Nanobody replacements at a helical surface of bacterial Dps

The surface that this nanobody covers is mostly helical, with leucine, valine, alanine and phenylalanine side chains set among polar and charged residues, and a few loop residues alongside. It belongs to Dps, the bacterial DNA starvation/stationary phase protection protein. Every structure and every effect on binding described here is computed rather than measured.

The target sequence: MFDTRNDLPANVRTQVIELLNARLADAIDLGTQTKHAHWNVKGPNFIALHELFDQVAEHLEDHIDTIAERVTALGGTARGTLAAVARATTLRARCTPKHERRGSAHR

The starting nanobody: QVQLVESGGGLVQAGGSLRLSCAASGFTFSIDIMAWYRQAPGKEREWVAAISPLGDLTKYADSVKGRFTISRDNAKNTVYLQMNSLKPEDTAVYYCYVIIYGDYWGQGTQVTVSA

Backbone model:
Amino acid sequence: MFDTRNDLPANVRTQVIELLNARLADAIDLGTQTKHAHWNVKGPNFIALHELFDQVAEHLEDHIDTIAERVTALGGTARGTLAAVARATTLRARCTPKHERRGSAHR
Amino acid sequence: QVQLVESGGGLVQAGGSLRLSCAASGFTFSIDIMAWYRQAPGKEREWVAAISPLGDLTKYADSVKGRFTISRDNAKNTVYLQMNSLKPEDTAVYYCYVIIYGDYWGQGTQVTVSA
């Protein structure tokens, strides 16, 4: 299909780099949220859930690497630091879980 | 606000099938791990099945393996549970659950399997 990144006009390369870095931020954020769930799922009796969370996290790590390598192959800088991710992630729009409930709801 | 609405429950004879649906809103459905839980009268809620954000990885409780199939349609923000070869022991209220975003449960749908 399209085979070399260096053949693109510079303005197109810049646009592709921006899109890839936005997706990189989302993937990194999702990876940390998946690990957070993995650490906080209750009870060793839920081994299948722990395995699922690990498998999802591994798939995300591969996806993260693929995106970052595409950015650098185009001559960009992969922006994967915590501060850069926090500024760029679109997952910020999601609500944090609410825990102002009374009764049997979990925290 | 997160909303999870389960449907598709009912009364069915042992050996029968049902398909449950859970319509979700108020969070980014396509990035979350979704699960089904069930609760029989007088018992604690137990995990039944879970599915990865892309739908390519699934896990099941041993008691339902080979009989139940979890799936999702991210374009419709819906998770499904296909329940085949139902047994009286499957009688419970079935709940949809959101794992990554937070600790949110649906209202549940009753499944009753008669002998």
């Amino acid at each position: 299909m399209f085979d070399t990144r260096n053949d693109l006009p510079a303005n197109v390369r810049t646009q592709v780099i921006e899109l890839l870095n936005a997706r990189l931020a989302d993937a990194i954020d999702l990876g940390t949220q998946t690990k957070h769930a993995h650490w906080n799922v209750k009870g060793p009796n839920f081994i299948a859930l722990h395995e699922l969370f690990d498998q999802v996290a591994e798939h995300l790590e591969d996806h993260i690497d693929t995106i970052a390598e595409r950015v650098t192959a185009l001559g960009g800088t992969a922006r994967g630091t915590l501060a850069a991710v926090a500024r760029a992630t679109t997952l910020r729009a999601r609500c944090t879980p609410k825990h102002e409930r009374r009764g049997s709801a979990h925290r | 606000q997160v909303q999870l609405v389960e449907s598709g429950g009912g009364l069915v004879q042992a050996g029968g099938s049902l398909r449950l649906s859970c319509a979700a809103s108020g969070f980014t459905f396509s990035i979350d791990i979704m699960a089904w839980y069930r609760q029989a009268p007088g018992k604690e809620r137990e995990w039944v099945a879970a599915i990865s954000p892309l739908g390519d990885l699934t896990k099941y409780a041993d008691s339902v393996k080979g009989r139940f199939t979890i799936s999702r349609d991210n374009a419709k923000n819906t998770v499904y549970l296909q329940m085949n070869s139902l047994k009286p022991e499957d009688t419970a209220v079935y709940y949809c659950y959101v794992i990554i975003y937070g600790d949110y449960w649906g209202q549940g749908t009753q499944v009753t399997v008669s002998a």

Residues are numbered sequentially along each chain, without an antibody numbering scheme. The nanobody, or binder, has three variable loops, CDR1, CDR2 and CDR3, supported by a framework. Each step alters the parent sequence, meaning the best design so far, and is judged against it. A replacement is carried forward only if the calculation favors it.

The first step is L57V in CDR2, and the calculation is indifferent to it. Valine is shorter than leucine and branches closer to the backbone, but it keeps the position hydrophobic. Neither version of the binder is placed reliably on the target, so there are no trustworthy contacts to compare.

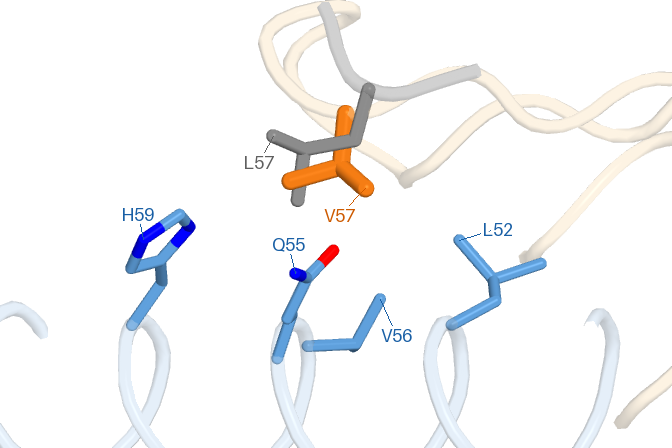
L57V with target L52, Q55, V56 and H59, in the colors used for all close-ups: old side chain gray, new one orange and target residues blue. Here and below, any dashes link polar atoms that lie close in one sampled model; some don't hold up in repeat predictions, and the text doesn't count them.

K59L, also in CDR2, is disfavored by the calculation. It exchanges a long, positively charged side chain for a hydrophobic one that cannot form hydrogen bonds. The binder's position is uncertain both before and after, so contacts cannot explain the result.

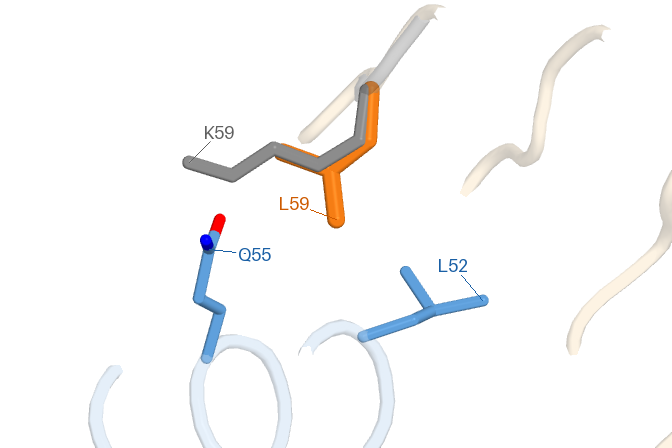
K59L with target L52 and Q55, the old binder laid onto the new pose.

Next comes I51M in CDR2, which is neither favored nor disfavored. The flexible methionine grazes target L52, whereas the parent sequence has no dependable placement. So light a contact apparently adds little, and the starting design remains the parent sequence.

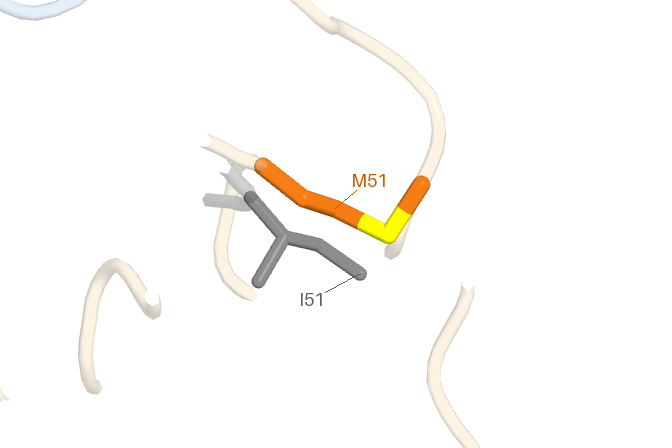
I51M, with no target residue near enough to be drawn.

In CDR3, I99Y is strongly favored by the calculation. Where the isoleucine version has no settled position, the tyrosine lies against target A37, N40 and V41. Its ring offers a broad face to small hydrophobic side chains, and its hydroxyl tolerates polar neighbors such as asparagine. The added reach and surface plausibly give the loop an anchor. I99Y enters the parent sequence.

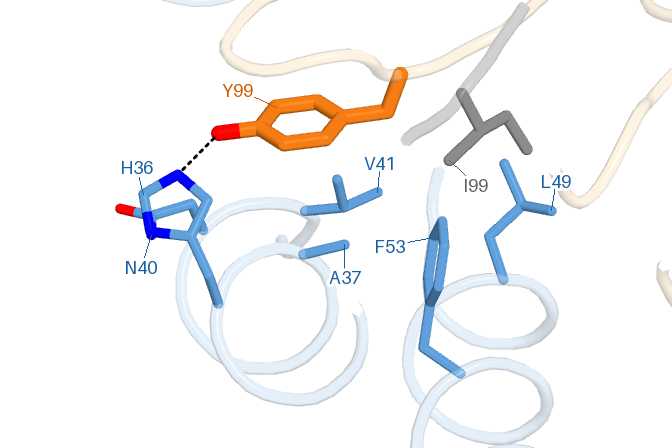
I99Y among target H36, A37, N40, V41, L49 and F53.

The neighboring replacement, I100F, is disfavored. The isoleucine has no consistent partner, while the phenylalanine reaches target L30, Q33, T34 and R94. The binder also moves, bringing its W47 against target N45 and its Y99 against target F53. In exchange, binder I33 leaves target L52, binder A35 leaves target L49, and binder Y37 loses its hydrogen bond to the backbone of target N45. The new packing seems not to repay what the movement costs.

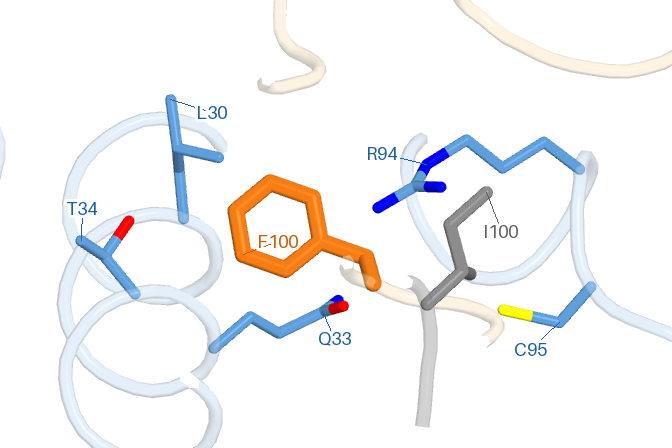
I100F beside target L30, Q33, T34, R94 and C95.

D103W, farther along CDR3, is strongly disfavored by the calculation. The aspartate only brushes target R101, yet with tryptophan in its place the binder can no longer be positioned reliably. That faint contact hardly explains so large an effect. The bulky ring, or the loss of the charge, may disturb the shape of the loop.

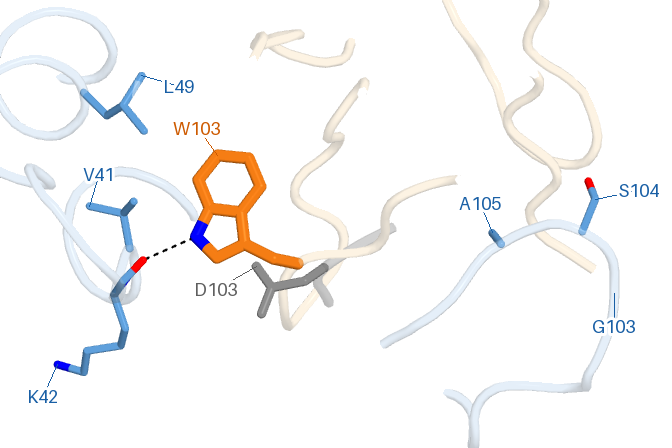
D103W with target V41, K42, L49, G103, S104 and A105.

The next step, I33V in CDR1, is favored. The isoleucine sits against target L52, F53 and V56, and the valine, one carbon smaller, keeps L52 and F53 while letting go of V56. A lost contact does not itself explain a gain, but the smaller side chain may fit this hydrophobic patch with less crowding. The parent sequence now carries I33V and I99Y.

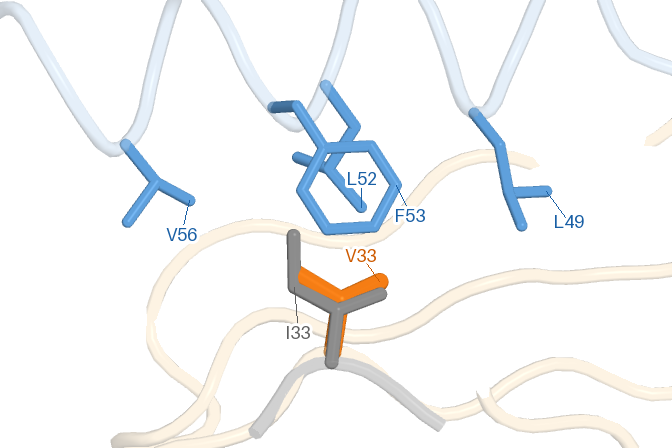
I33V next to target L49, L52, F53 and V56.

With F27R in CDR1, the design is disfavored by the calculation. The phenylalanine has no lasting contact with the target, and the arginine reaches target C95 in a shifted pose. Binder W47, Y99 and I100 gain packing against target N45, F53 and L30, respectively. However, the salt bridge from binder D32 to target R94 breaks, and binder A35 and Y37 lose their holds on target L49 and the N45 backbone. Phenylalanine here commonly supports the fold of CDR1, so the cost may begin inside the binder.

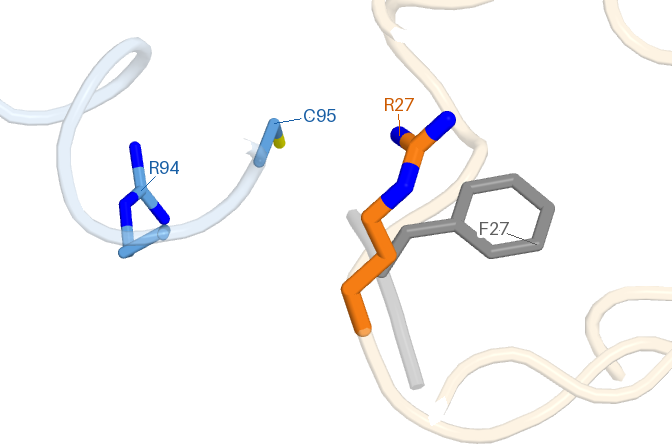
F27R with target R94 and C95, the old binder superimposed on the new pose.

I51L in CDR2 is disfavored as well. Either side chain merely skims target L52, and the differences appear elsewhere: the backbone of binder W47 loses its hydrogen bond to target N45, and binder Y101 comes away from target C95. Since methionine makes no difference in the starting design, the cause may be leucine's particular branching, or a sensitivity that appears only once the binder has a defined pose.

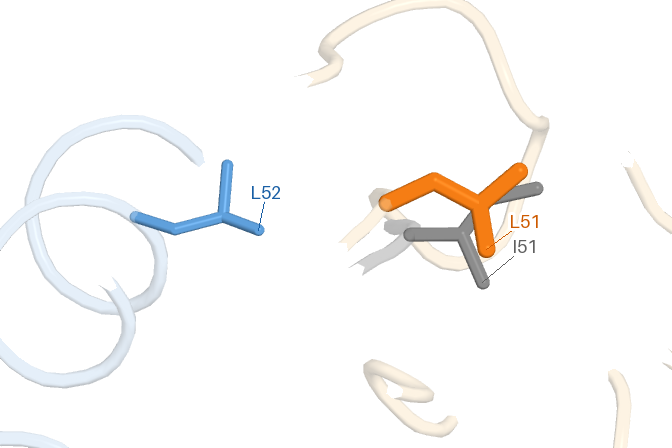
I51L near target L52.

Y97L, at the base of CDR3, is heavily disfavored. The tyrosine rests against target F46 and L49, and the leucine variant has no reliable placement. Leucine is hydrophobic too, but it lacks the length and flat face of an aromatic ring, which suggests that shape matters here as well as hydrophobicity.

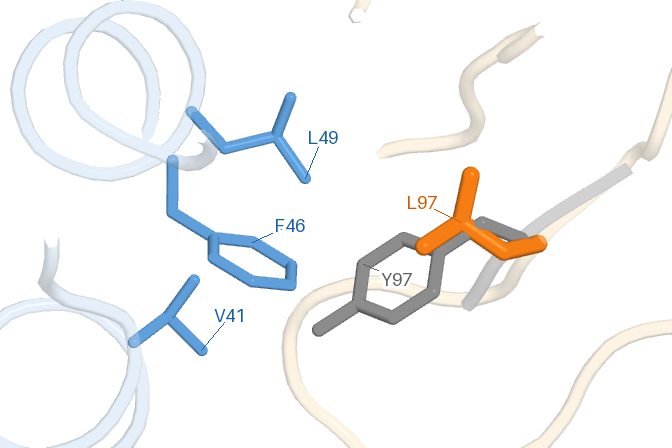
Y97L with target V41, F46 and L49, the variant laid onto the earlier design's pose.

A35L in CDR1 gives a design that the calculation strongly disfavors. The alanine's methyl group meets target L49, and the leucine touches both L49 and L52. As the binder moves, its A50 meets target L52, its P53 meets target L30, and its D56 forms a hydrogen bond to target H59. Binder Y37, though, loses target F46, L49 and the bond to the N45 backbone. The larger side chain probably acts as a wedge, showing how a residue can touch more of the target while the whole design fares worse.

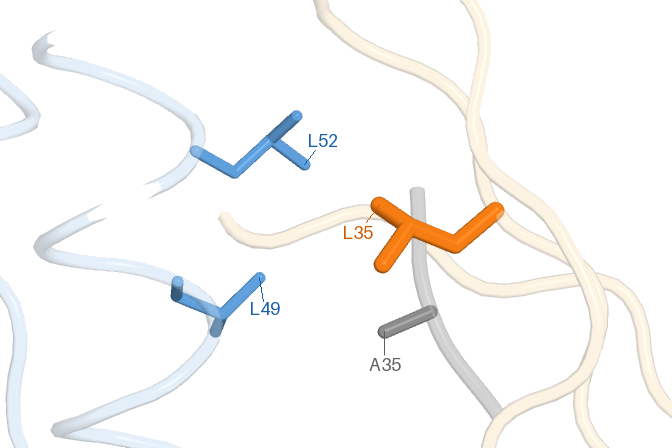
A35L against target L49 and L52.

T28I in CDR1 leaves the calculation with no clear preference. The threonine only grazes target R94, whereas the isoleucine lies against it. Meanwhile, binder D32 loses its salt bridge to that arginine and binder Y101 loses target C95. The gain and the losses appear to cancel, and the parent sequence keeps its threonine.

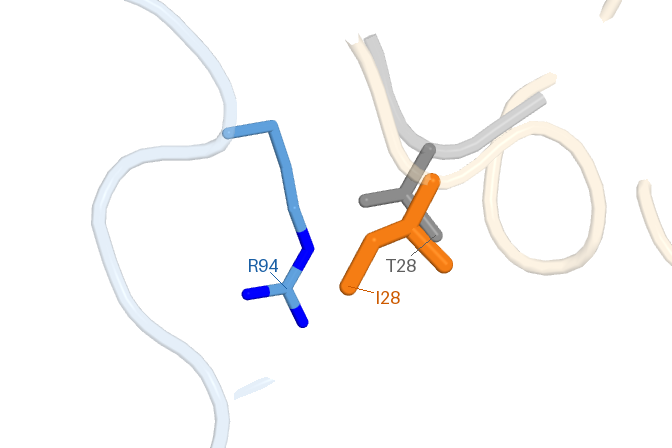
T28I beside target R94.

In CDR2, S52Q is strongly disfavored. The small serine lightly touches target L52 and V56, and the longer glutamine retains only a faint contact with V56. The pose changes, separating binder P53 from target V56 and binder K59 from target A48, and breaking the bond from the backbone of binder W47 to target N45. A likely reading is that there is too little room for a long polar side chain beside this hydrophobic stretch of helix.

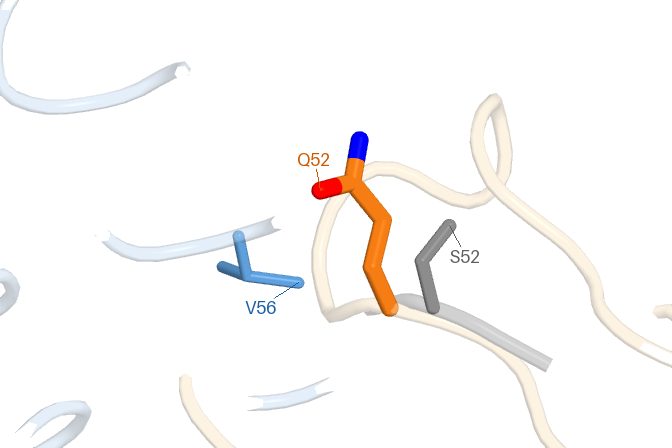
S52Q near target V56.

The adjacent replacement, P53E, is disfavored by the calculation. The proline ring sits against target V56, while the glutamate makes only glancing contact with target L30, V56 and L60. The backbone bond from binder W47 to target N45 also disappears. A carboxylate finds no charged partner among those hydrophobic residues, and the loop may miss the stiffness of proline.

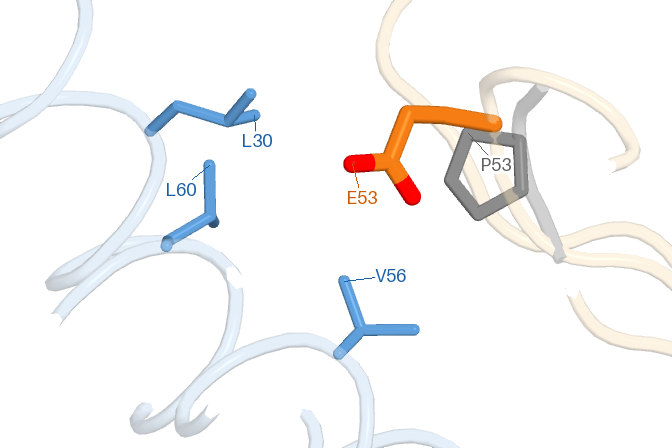
P53E with target L30, V56 and L60.

Back in CDR3, I100L is disfavored. The isoleucine now brushes target R94 and C95, and the leucine instead skims target L30, Q33, T34, A37 and F53. In the altered pose, binder W47 gains target N45 and binder Y99 gains target L49 and F53. The binder gives up the D32 salt bridge to target R94, the A35 contact with target L49 and the Y37 bond to target N45. As with I100F, the rearrangement seems to cost more than it returns.

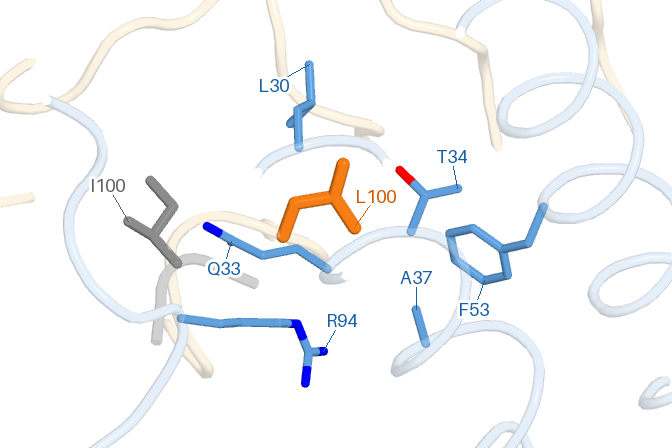
I100L with target L30, Q33, T34, A37, F53 and R94, the old binder laid onto the new pose.

L57V and K59N, made together in CDR2, are strongly disfavored by the calculation. In the parent sequence, L57 lies along target L52, Q55 and H59, while K59 rests against target A48 and L52 and hydrogen-bonds to Q55. With both shortened, the binder has no dependable pose, perhaps because the loop no longer reaches the helix. Neither replacement can be blamed alone, since the earlier neutral result for L57V comes from a design with no settled interface to lose.

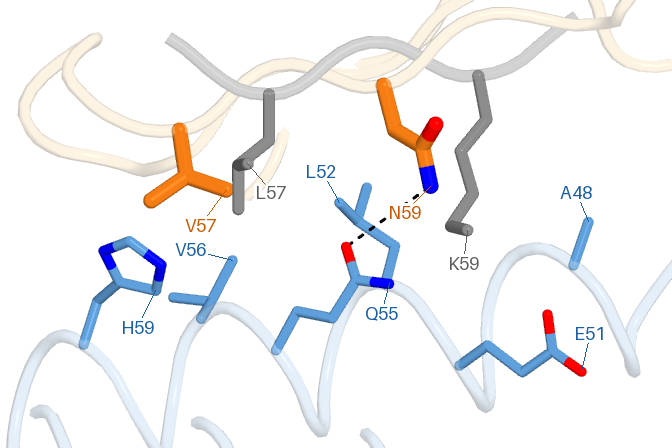
L57V and K59N with target A48, E51, L52, Q55, V56 and H59.

Another step pairs D32Y in CDR1 with I100F in CDR3, and the calculation favors the combination. Binder position 32 trades its salt bridge with target R94 for packing against target L30 and Q33 and a hydrogen bond to Q33, a setting that suits both the ring and the hydroxyl of tyrosine. Binder position 100 goes from brushing target R94 and C95 to resting against C95. The binder shifts, so that its V33 gains target V56 and its W47 and A61 gain target N45, while its A35 loses target L49 and its Y37 loses target F46 and the N45 backbone.

I100F alone is disfavored in an earlier parent sequence, so the tyrosine may be what makes a shifted pose worthwhile. But D32Y is never tested alone, and that earlier parent lacks I33V, so the credit belongs to the pair. Both join the parent sequence.

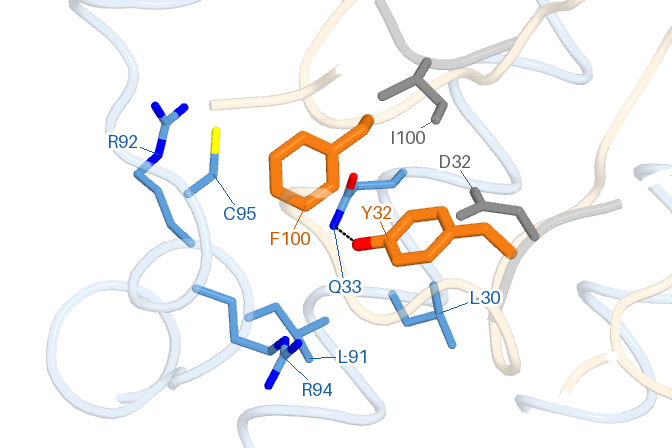
D32Y and I100F with target L30, Q33, L91, R92, R94 and C95.

Y32D together with F100H is disfavored. The restored aspartate gives up target L30 and Q33 without recovering its salt bridge, and the more polar histidine gives up target C95. Neither finds a stable partner. The pose moves again: binder A35 regains target L49 and binder Y37 regains target F46 and the N45 backbone, while binder V33 loses target V56 and binder W47 loses its packing against target N45 and L49. The recovered contacts apparently do not make up for the lost ones, though the effects of the two replacements cannot be separated.

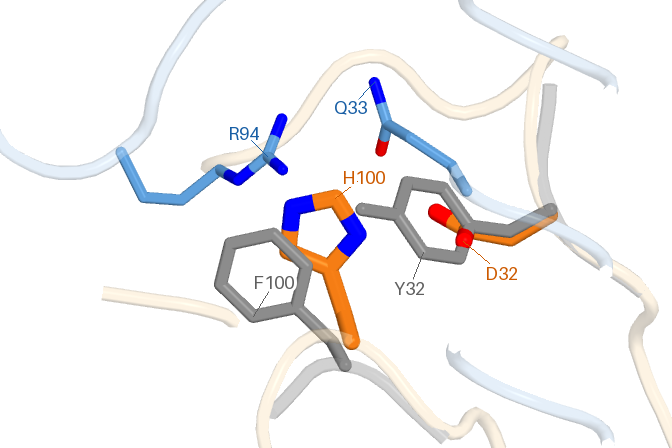
Y32D and F100H with target Q33 and R94, the old binder superimposed on the new pose.

The best design overall carries D32Y, I33V, I99Y and I100F. The calculation favors it strongly over the starting nanobody, although its interface is predicted with only moderate confidence.

The final sequence: QVQLVESGGGLVQAGGSLRLSCAASGFTFSIYVMAWYRQAPGKEREWVAAISPLGDLTKYADSVKGRFTISRDNAKNTVYLQMNSLKPEDTAVYYCYVYFYGDYWGQGTQVTVSA

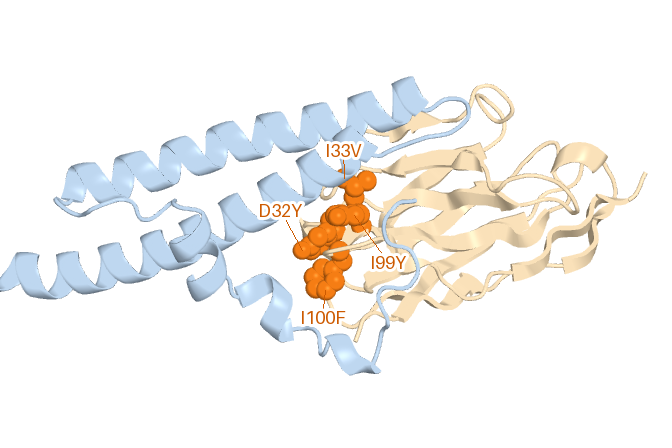
The whole final complex, with the target pale blue, the binder pale orange and the side chains that differ from the start as orange spheres.

Against this target, the predictions favor aromatic side chains that can both pack and hydrogen-bond along the helix from target D29 to A37. The clearest case is binder Y99, which in the final model lies against target Q33, H36 and A37 and bonds to H36. Binder Y32 and F100 are favored as a pair, covering target L30, Q33 and C95. The unchanged binder Y101 bonds to target D29, Q33 and the R92 backbone, and binder T28 bonds to target R94.

Along the helix from target A48 to V56, the predictions favor compact hydrophobic residues close in and longer ones beside them. Binder V33 meets target F53 and V56, and binder P53 meets V56. Binder L57 reaches target L52 and Q55, while binder K59 lays its chain against target A48 and L52 and forms a salt bridge with E51. The binder's framework residues W47, A61 and D62 gather around target N45.

The predictions argue against added bulk at binder A35, S52 and D103, a charge in place of binder F27 or P53, leucine at binder positions 51, 97 or 100, and shortening binder L57 and K59 together. Several of these residues have little or no contact with the target, so predicted binding appears to depend on how a replacement seats the whole nanobody as well as on what the new side chain touches.